Engineer: The target is an EthD domain-containing protein from Xanthomonadales: MIRLNILYPNTPGTRFDIDYYLATHMPMAKRLFGDVLKEVTLEYGMAGVEPGSPPAYIMSCHMRFESIEAFMDAWSQIGEQLGGDIPNYTDAAPLIQFSRIVPFD

The starting nanobody, numbered sequentially rather than by an antibody scheme, is: QVQLQESGGGLVQAGGSLRLSCAASGTIASIDTSGWYRQAPGKEREFVATILNGGEIYYADSVKGRFTISRDNAKNTVYLQMNSLKPEDTAVYYCAVHDLRRLKANYWGQGTQVTVSS

Predicted complex (target, then binder):
Amino acid sequence: MIRLNILYPNTPGTRFDIDYYLATHMPMAKRLFGDVLKEVTLEYGMAGVEPGSPPAYIMSCHMRFESIEAFMDAWSQIGEQLGGDIPNYTDAAPLIQFSRIVPFD
Amino acid sequence: QVQLQESGGGLVQAGGSLRLSCAASGTIASIDTSGWYRQAPGKEREFVATILNGGEIYYADSVKGRFTISRDNAKNTVYLQMNSLKPEDTAVYYCAVHDLRRLKANYWGQGTQVTVSS
Repeated sequence: MIRLNILYPNTPGTRFDIDYYLATHMPMAKRLFGDVLKEVTLEYGMAGVEPGSPPAYIMSCHMRFESIEAFMDAWSQIGEQLGGDIPNYTDAAPLIQFSRIVPFD
Repeated sequence: QVQLQESGGGLVQAGGSLRLSCAASGTIASIDTSGWYRQAPGKEREFVATILNGGEIYYADSVKGRFTISRDNAKNTVYLQMNSLKPEDTAVYYCAVHDLRRLKANYWGQGTQVTVSS
């Protein structure tokens, strides 16, 4: 099991249309990935920990897949449509990584 | 902006080997995240192999142990060494470059035919 982490930095002046993201982009992502996408967690930035500071990230998206292979296979078919939709909700440059899920009791 | 050209396909007998090459040109800075895909007649395109930007390599189960992906960043070229070929490997093989840094579109070559006779 792996997770794709997509973090949208809260750089001053960044546009992020959360209504479009939740109503259009993310439902499209779930539809296009289908059963390849096992789980999605979205986190909307609340605040930074420094006094009065804004959150470091506007939005964080965490998508779970069985494997890198499963993600790459799906992305090869749907990435143009899904990635091409990004300008419709943000001009942020997301920080992106693959993560191994580490069990912890 | 990115042009990908596959070469090295052809007709080979079962058990044989072929080496595919994919040369990238145009406005690309790097082919660090790239891969190979294939499409047999009447079937959807399927994943074969990828190299991620950090150098991690992944294969489809159907080719593990027989195929090897590699790249030469100085030449902007990715390779697929195909050994122990089977008739089931017959397909058009496509090179792809994946711009995962911004979840941008994938870039595709025009494909090279690989035919494995029994």

Where does it sit?

Analyst: It covers the target's helical stretch from I68 to P87 and strand residues I6, I96 and F98. The nanobody's CDR3 lies against the hydrophobic patch around target M72 and W75, with CDR2 near I68. Its framework joins in: F47 meets target E69, M72 and D73, Y37 and W108 rest on S76, and R45 hydrogen-bonds to S76 and Q77. Every structure and outcome here is computed, and none is measured.

Engineer: The starting design is our reference, and substitutions are always in the nanobody. What about L52H+L100S+R102S? In CDR2, L52 contacts target I68 and F98. In CDR3, L100 contacts target M72, W75 and F98, while R102 grazes I86, A93 and I96.

Analyst: Predicted affinity is far lower, and no reliable pose emerges. Two leucines on a hydrophobic surface become polar, which probably costs packing.

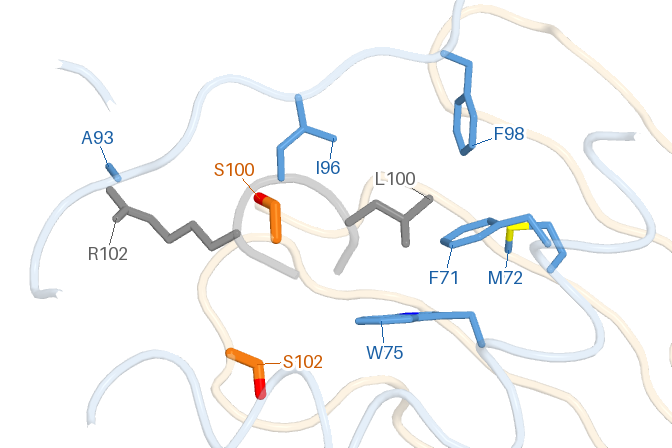
L100S and R102S overlaid on the reference pose near target M72, W75 and F98, with old side chains gray, new ones orange and target residues blue. Throughout, dashed lines are the polar contacts of just the one model drawn; the description keeps to bonds found in a majority of the models.

Engineer: R102G+A105L+N106I stays within CDR3. A105 rests on target E80, and N106 hydrogen-bonds to target W75, including its backbone.

Analyst: This variant ranks far lower, with no dependable placement. Isoleucine's side chain cannot hydrogen-bond, a plausible cause, though the other substitutions may contribute.

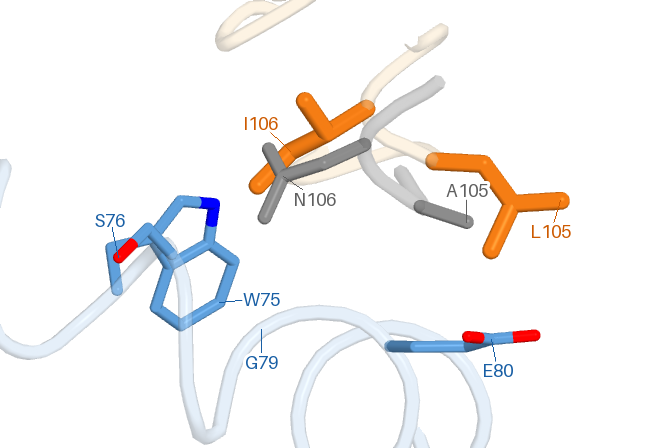
N106I and A105L beside target W75, S76 and E80.

Engineer: And L52S+Y58E+R102Y? Like L52, CDR2's Y58 touches target I68, and it also meets E69.

Analyst: Predicted affinity decreases sharply, and the binding mode is uncertain. CDR2 gives up two large packing groups, and the new glutamate may repel target E69.

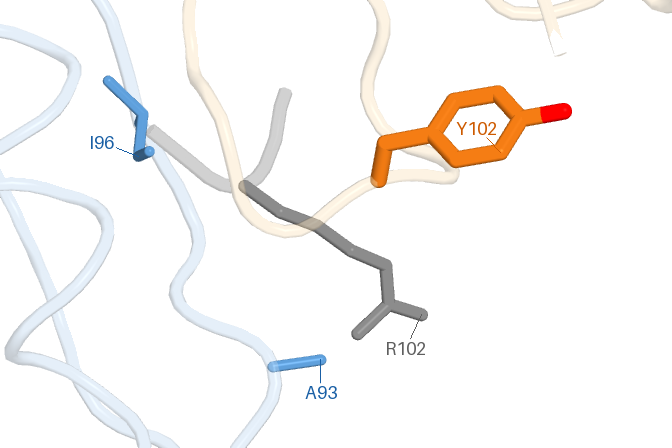
R102Y overlaid on the reference pose near target A93 and I96.

Engineer: Y58G+L100V+L103R includes CDR3's L103, which nestles among target I6, W75, I86 and I96.

Analyst: It ranks far lower and finds no convincing pose. A charge among those hydrophobic residues is likely costly, and the other two positions lose bulk.

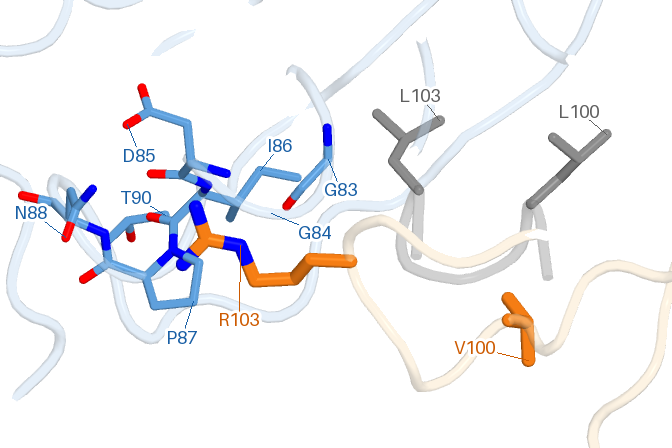
L103R and L100V overlaid on the reference pose near target G83, I86 and P87.

Engineer: How about I57T+R102T+K104R? CDR2's I57 has no stable contact, R102 grazes target I86, A93 and I96, and K104 brushes W75.

Analyst: Predicted affinity is higher, so this becomes the reference. T57 and R104 make no lasting contact, and T102 skims target I86 and I96. Elsewhere, nanobody T50 gains packing on target M72, and H98 on S76. The nanobody may settle differently, but no single substitution can take the credit.

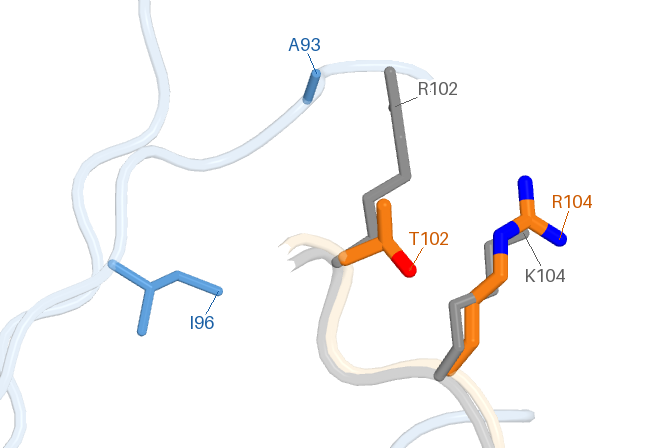
K104R and R102T near target A93 and I96.

Engineer: On that background, consider L52H+Y58I+L103F. L52 now contacts just target F98, Y58 still covers I68 and E69, and L103 keeps its hydrophobic cluster.

Analyst: The variant ranks far lower, without a trustworthy pose. Phenylalanine may be too bulky for leucine's space, though the CDR2 changes could equally be responsible.

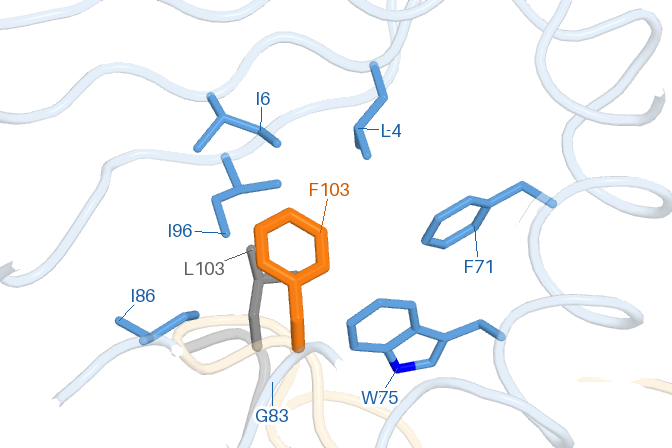
L103F among target I6, W75, I86 and I96.

Engineer: What happens with H98L+T102F+N106Y? CDR3's H98 lies on target M72 and S76, T102 skims I86 and I96, and N106 bonds to W75.

Analyst: Predicted affinity is much lower. L98 only brushes target M72 and W75, and F102 remains marginal. Y106 lies against target W75 and S76 without the hydrogen bonds. Nanobody T50 and L52 also lose their packing, so the interface appears to loosen beyond CDR3.

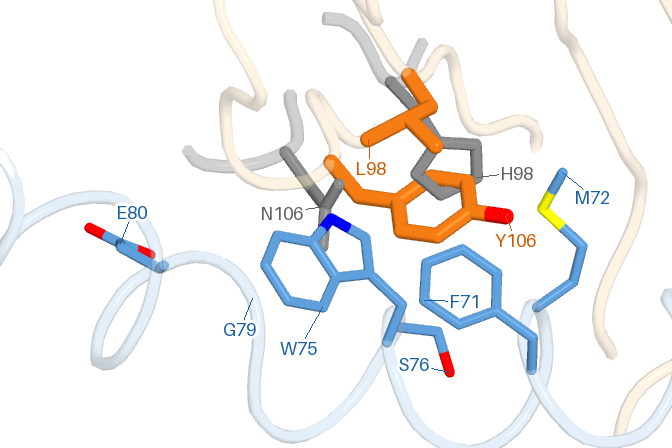
N106Y and H98L around target M72, W75 and S76.

Engineer: Y58R+T102I+N106I alters the tyrosine on target I68 and E69, the light contact at 102, and the W75 bonding partner.

Analyst: Predicted affinity decreases steeply, and the complex is poorly defined. Arginine could in principle pair with target E69, but that may not offset losing the ring and N106's hydrogen bonds.

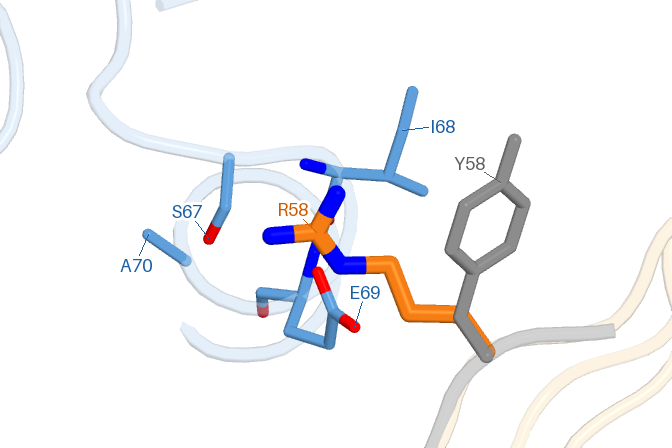
Y58R overlaid on the reference pose beside target I68 and E69.

Engineer: And T50I+L100G+N106Y? CDR2's T50 sits on target M72, L100 now on W75 and F98, and N106 bonds to W75.

Analyst: It ranks far lower, with no reliable pose. Glycine removes a hydrophobic side chain and adds flexibility, which probably compounds the loss of the asparagine.

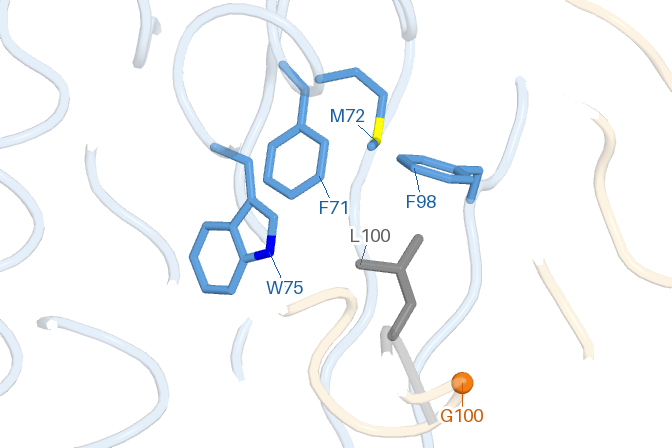
L100G facing target F71, M72, W75 and F98.

Engineer: L52K+Y58R+L100K replaces both leucines touching target F98, plus the tyrosine over I68 and E69.

Analyst: Predicted affinity is far lower, and no placement is convincing. Burying positive charges against a largely nonpolar surface likely costs too much in shed water.

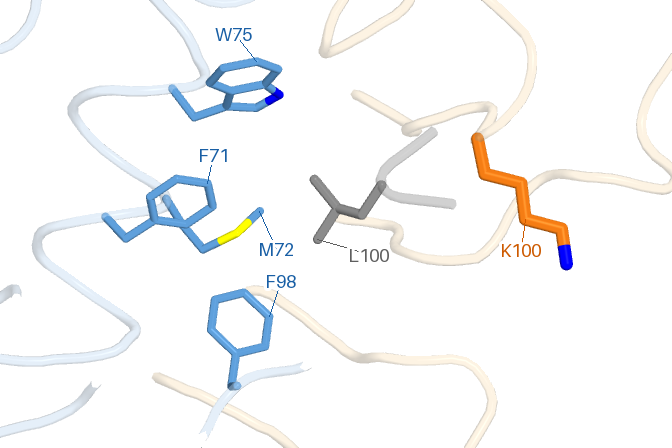
L100K overlaid on the reference pose near target M72, W75 and F98.

Engineer: What of Y59E+R101V+T102L? CDR2's Y59 brushes target E69, CDR3's R101 brushes P94 and I96, and T102 skims I86 and I96.

Analyst: This ranks lower. E59 and V101 keep the same faint contacts, L102 reaches only target I86, and nanobody H98 loses its packing on target S76. The added hydrophobic groups seem to find little to grip, and E59 may repel target E69.

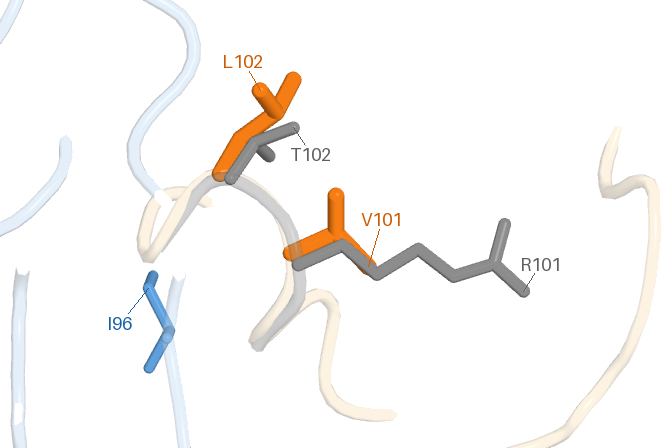
T102L and R101V near target I96.

Engineer: Take T33Q+L100N+L103F. CDR1's T33 grazes target M72, and both leucines contact target W75 and its hydrophobic neighbours.

Analyst: Predicted affinity decreases greatly, leaving no dependable pose. One leucine turns polar and the other grows, so the central packing is probably disturbed.

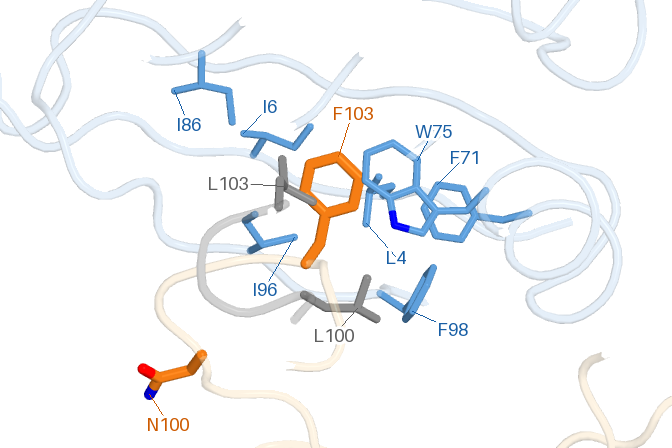
L103F and L100N among target I6, W75, I96 and F98.

Engineer: And T50Q+R101E+A105V? T50 rests on target M72, R101 brushes P94 and I96, and A105 now has no consistent contact.

Analyst: The variant ranks far lower, and its pose is unresolved. Glutamine might crowd target M72, but these modest contacts do not clearly explain so large a drop.

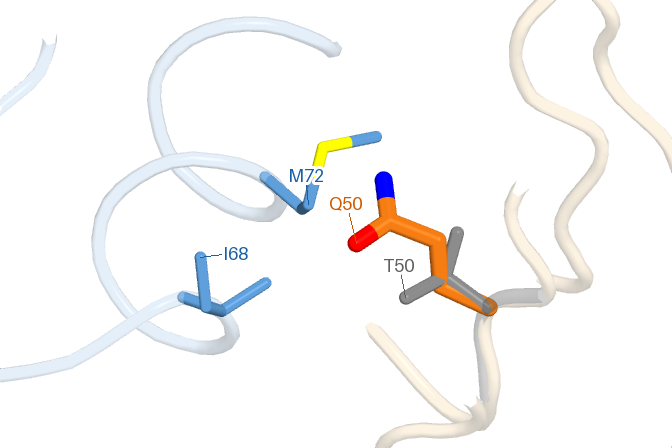
T50Q overlaid on the reference pose beside target I68 and M72.

Engineer: Y59N+L100Y+N106M changes a faint contact with target E69, the packing on W75 and F98, and the bonds to W75.

Analyst: Predicted affinity is much lower, with no credible pose. Tyrosine may not fit where leucine does, and methionine cannot reproduce asparagine's hydrogen bonding.

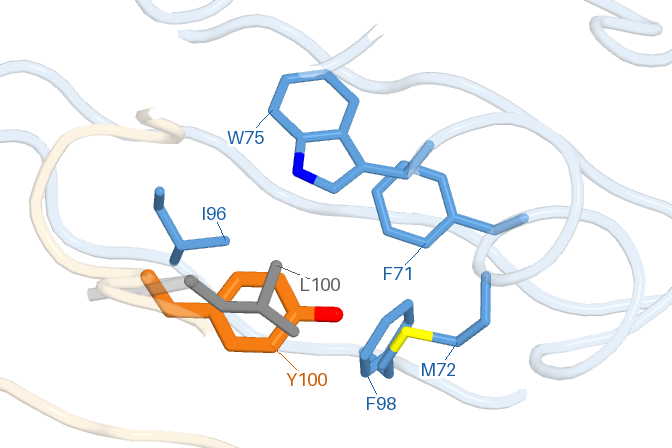
L100Y among target F71, M72, W75 and F98.

Engineer: How does T50S+L100M+R101L fare? Those residues touch target M72, the W75 and F98 pair, and, lightly, P94 and I96, respectively.

Analyst: It ranks lower. S50 merely grazes target I68 and M72, M100 contacts F71 and F98 in place of W75 and F98, and L101 stays peripheral. Nanobody H98 also loses its packing on target M72. Thinner coverage of M72 is a plausible reason.

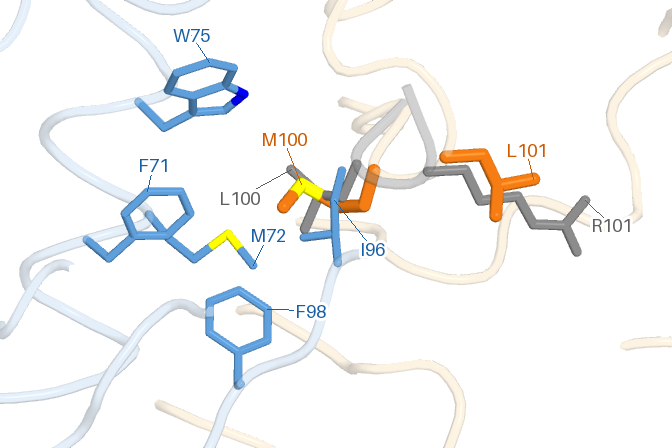
L100M and R101L near target F71, W75, I96 and F98.

Engineer: T50E+Y58I+Y59K is all CDR2, where T50 meets target M72, Y58 covers I68 and E69, and Y59 brushes E69.

Analyst: Predicted affinity decreases sharply, and the placement is unreliable. A charge beside target M72 and the loss of Y58's ring are both likely liabilities.

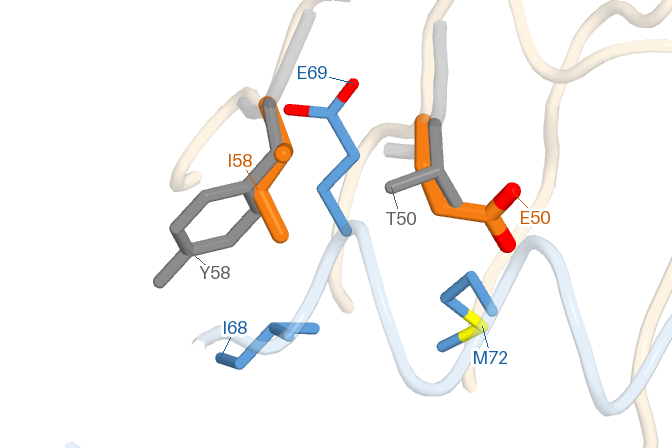
Y58I and T50E facing target I68, E69 and M72.

Engineer: What about Y59R+L100S+N106G? Y59 is marginal at target E69, while L100 and N106 both engage target W75.

Analyst: This ranks far lower and yields no well-defined complex. Any attraction to target E69 is probably outweighed by losing packing and hydrogen bonds at W75 together.

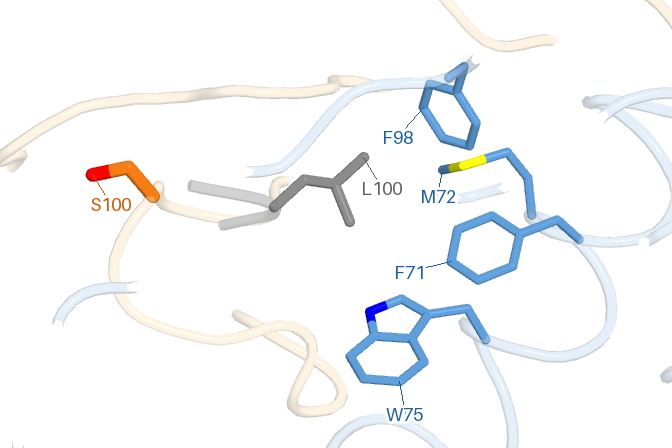
L100S overlaid on the reference pose near target M72, W75 and F98.

Engineer: And D32L+S34P+H98F? CDR1's D32 and S34 have no stable contacts, and H98 lies on target M72 and S76.

Analyst: Predicted affinity increases, making this the reference. Nanobody F98 keeps target M72 and S76 and adds W75, while nanobody L100 regains M72. L32 and P34 still make no lasting contact. A larger, nonpolar ring plausibly suits this patch, but the CDR1 changes could help indirectly by shaping the loop.

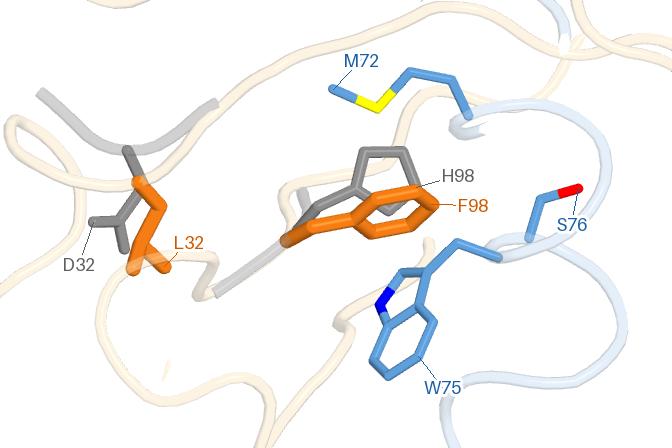
H98F and D32L, with target M72, W75 and S76.

Engineer: Which design comes out best overall?

Analyst: The one carrying D32L+S34P+I57T+H98F+R102T+K104R: QVQLQESGGGLVQAGGSLRLSCAASGTIASILTPGWYRQAPGKEREFVATILNGGETYYADSVKGRFTISRDNAKNTVYLQMNSLKPEDTAVYYCAVFDLRTLRANYWGQGTQVTVSS

It ranks higher than the start, with moderate confidence in its predicted interface. Its R104 now lies against target I86 and P87.

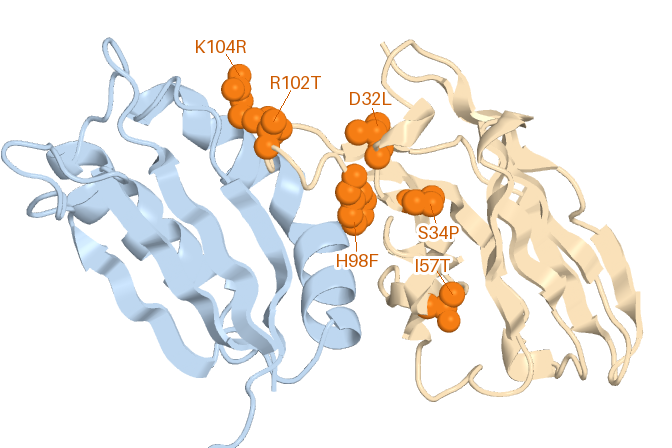
The whole final complex, with the target pale blue, the nanobody pale orange, and side chains that differ from the start as orange spheres.

Engineer: So what does this target want from a binder?

Analyst: The predictions favor well-fitted hydrophobic packing around target M72, W75 and F98. On the nanobody, that means an aromatic ring at 98, leucine at 100, and leucine at 103 reaching target I6, W75 and I96. They also favor keeping N106's hydrogen bond to target W75, along with T50 on target M72, L52 on target F98, and Y58 over target I68 and E69. Framework residues Y37, R45, F47 and W108 support the interface, though no variant tests them.

Avoid making those leucines polar, charged or much bulkier, removing Y58's ring, or replacing N106. Variants adding hydrophobic residues at the peripheral positions 101 and 102 also rank lower. Since every variant combines substitutions, these preferences are inferences about individual positions.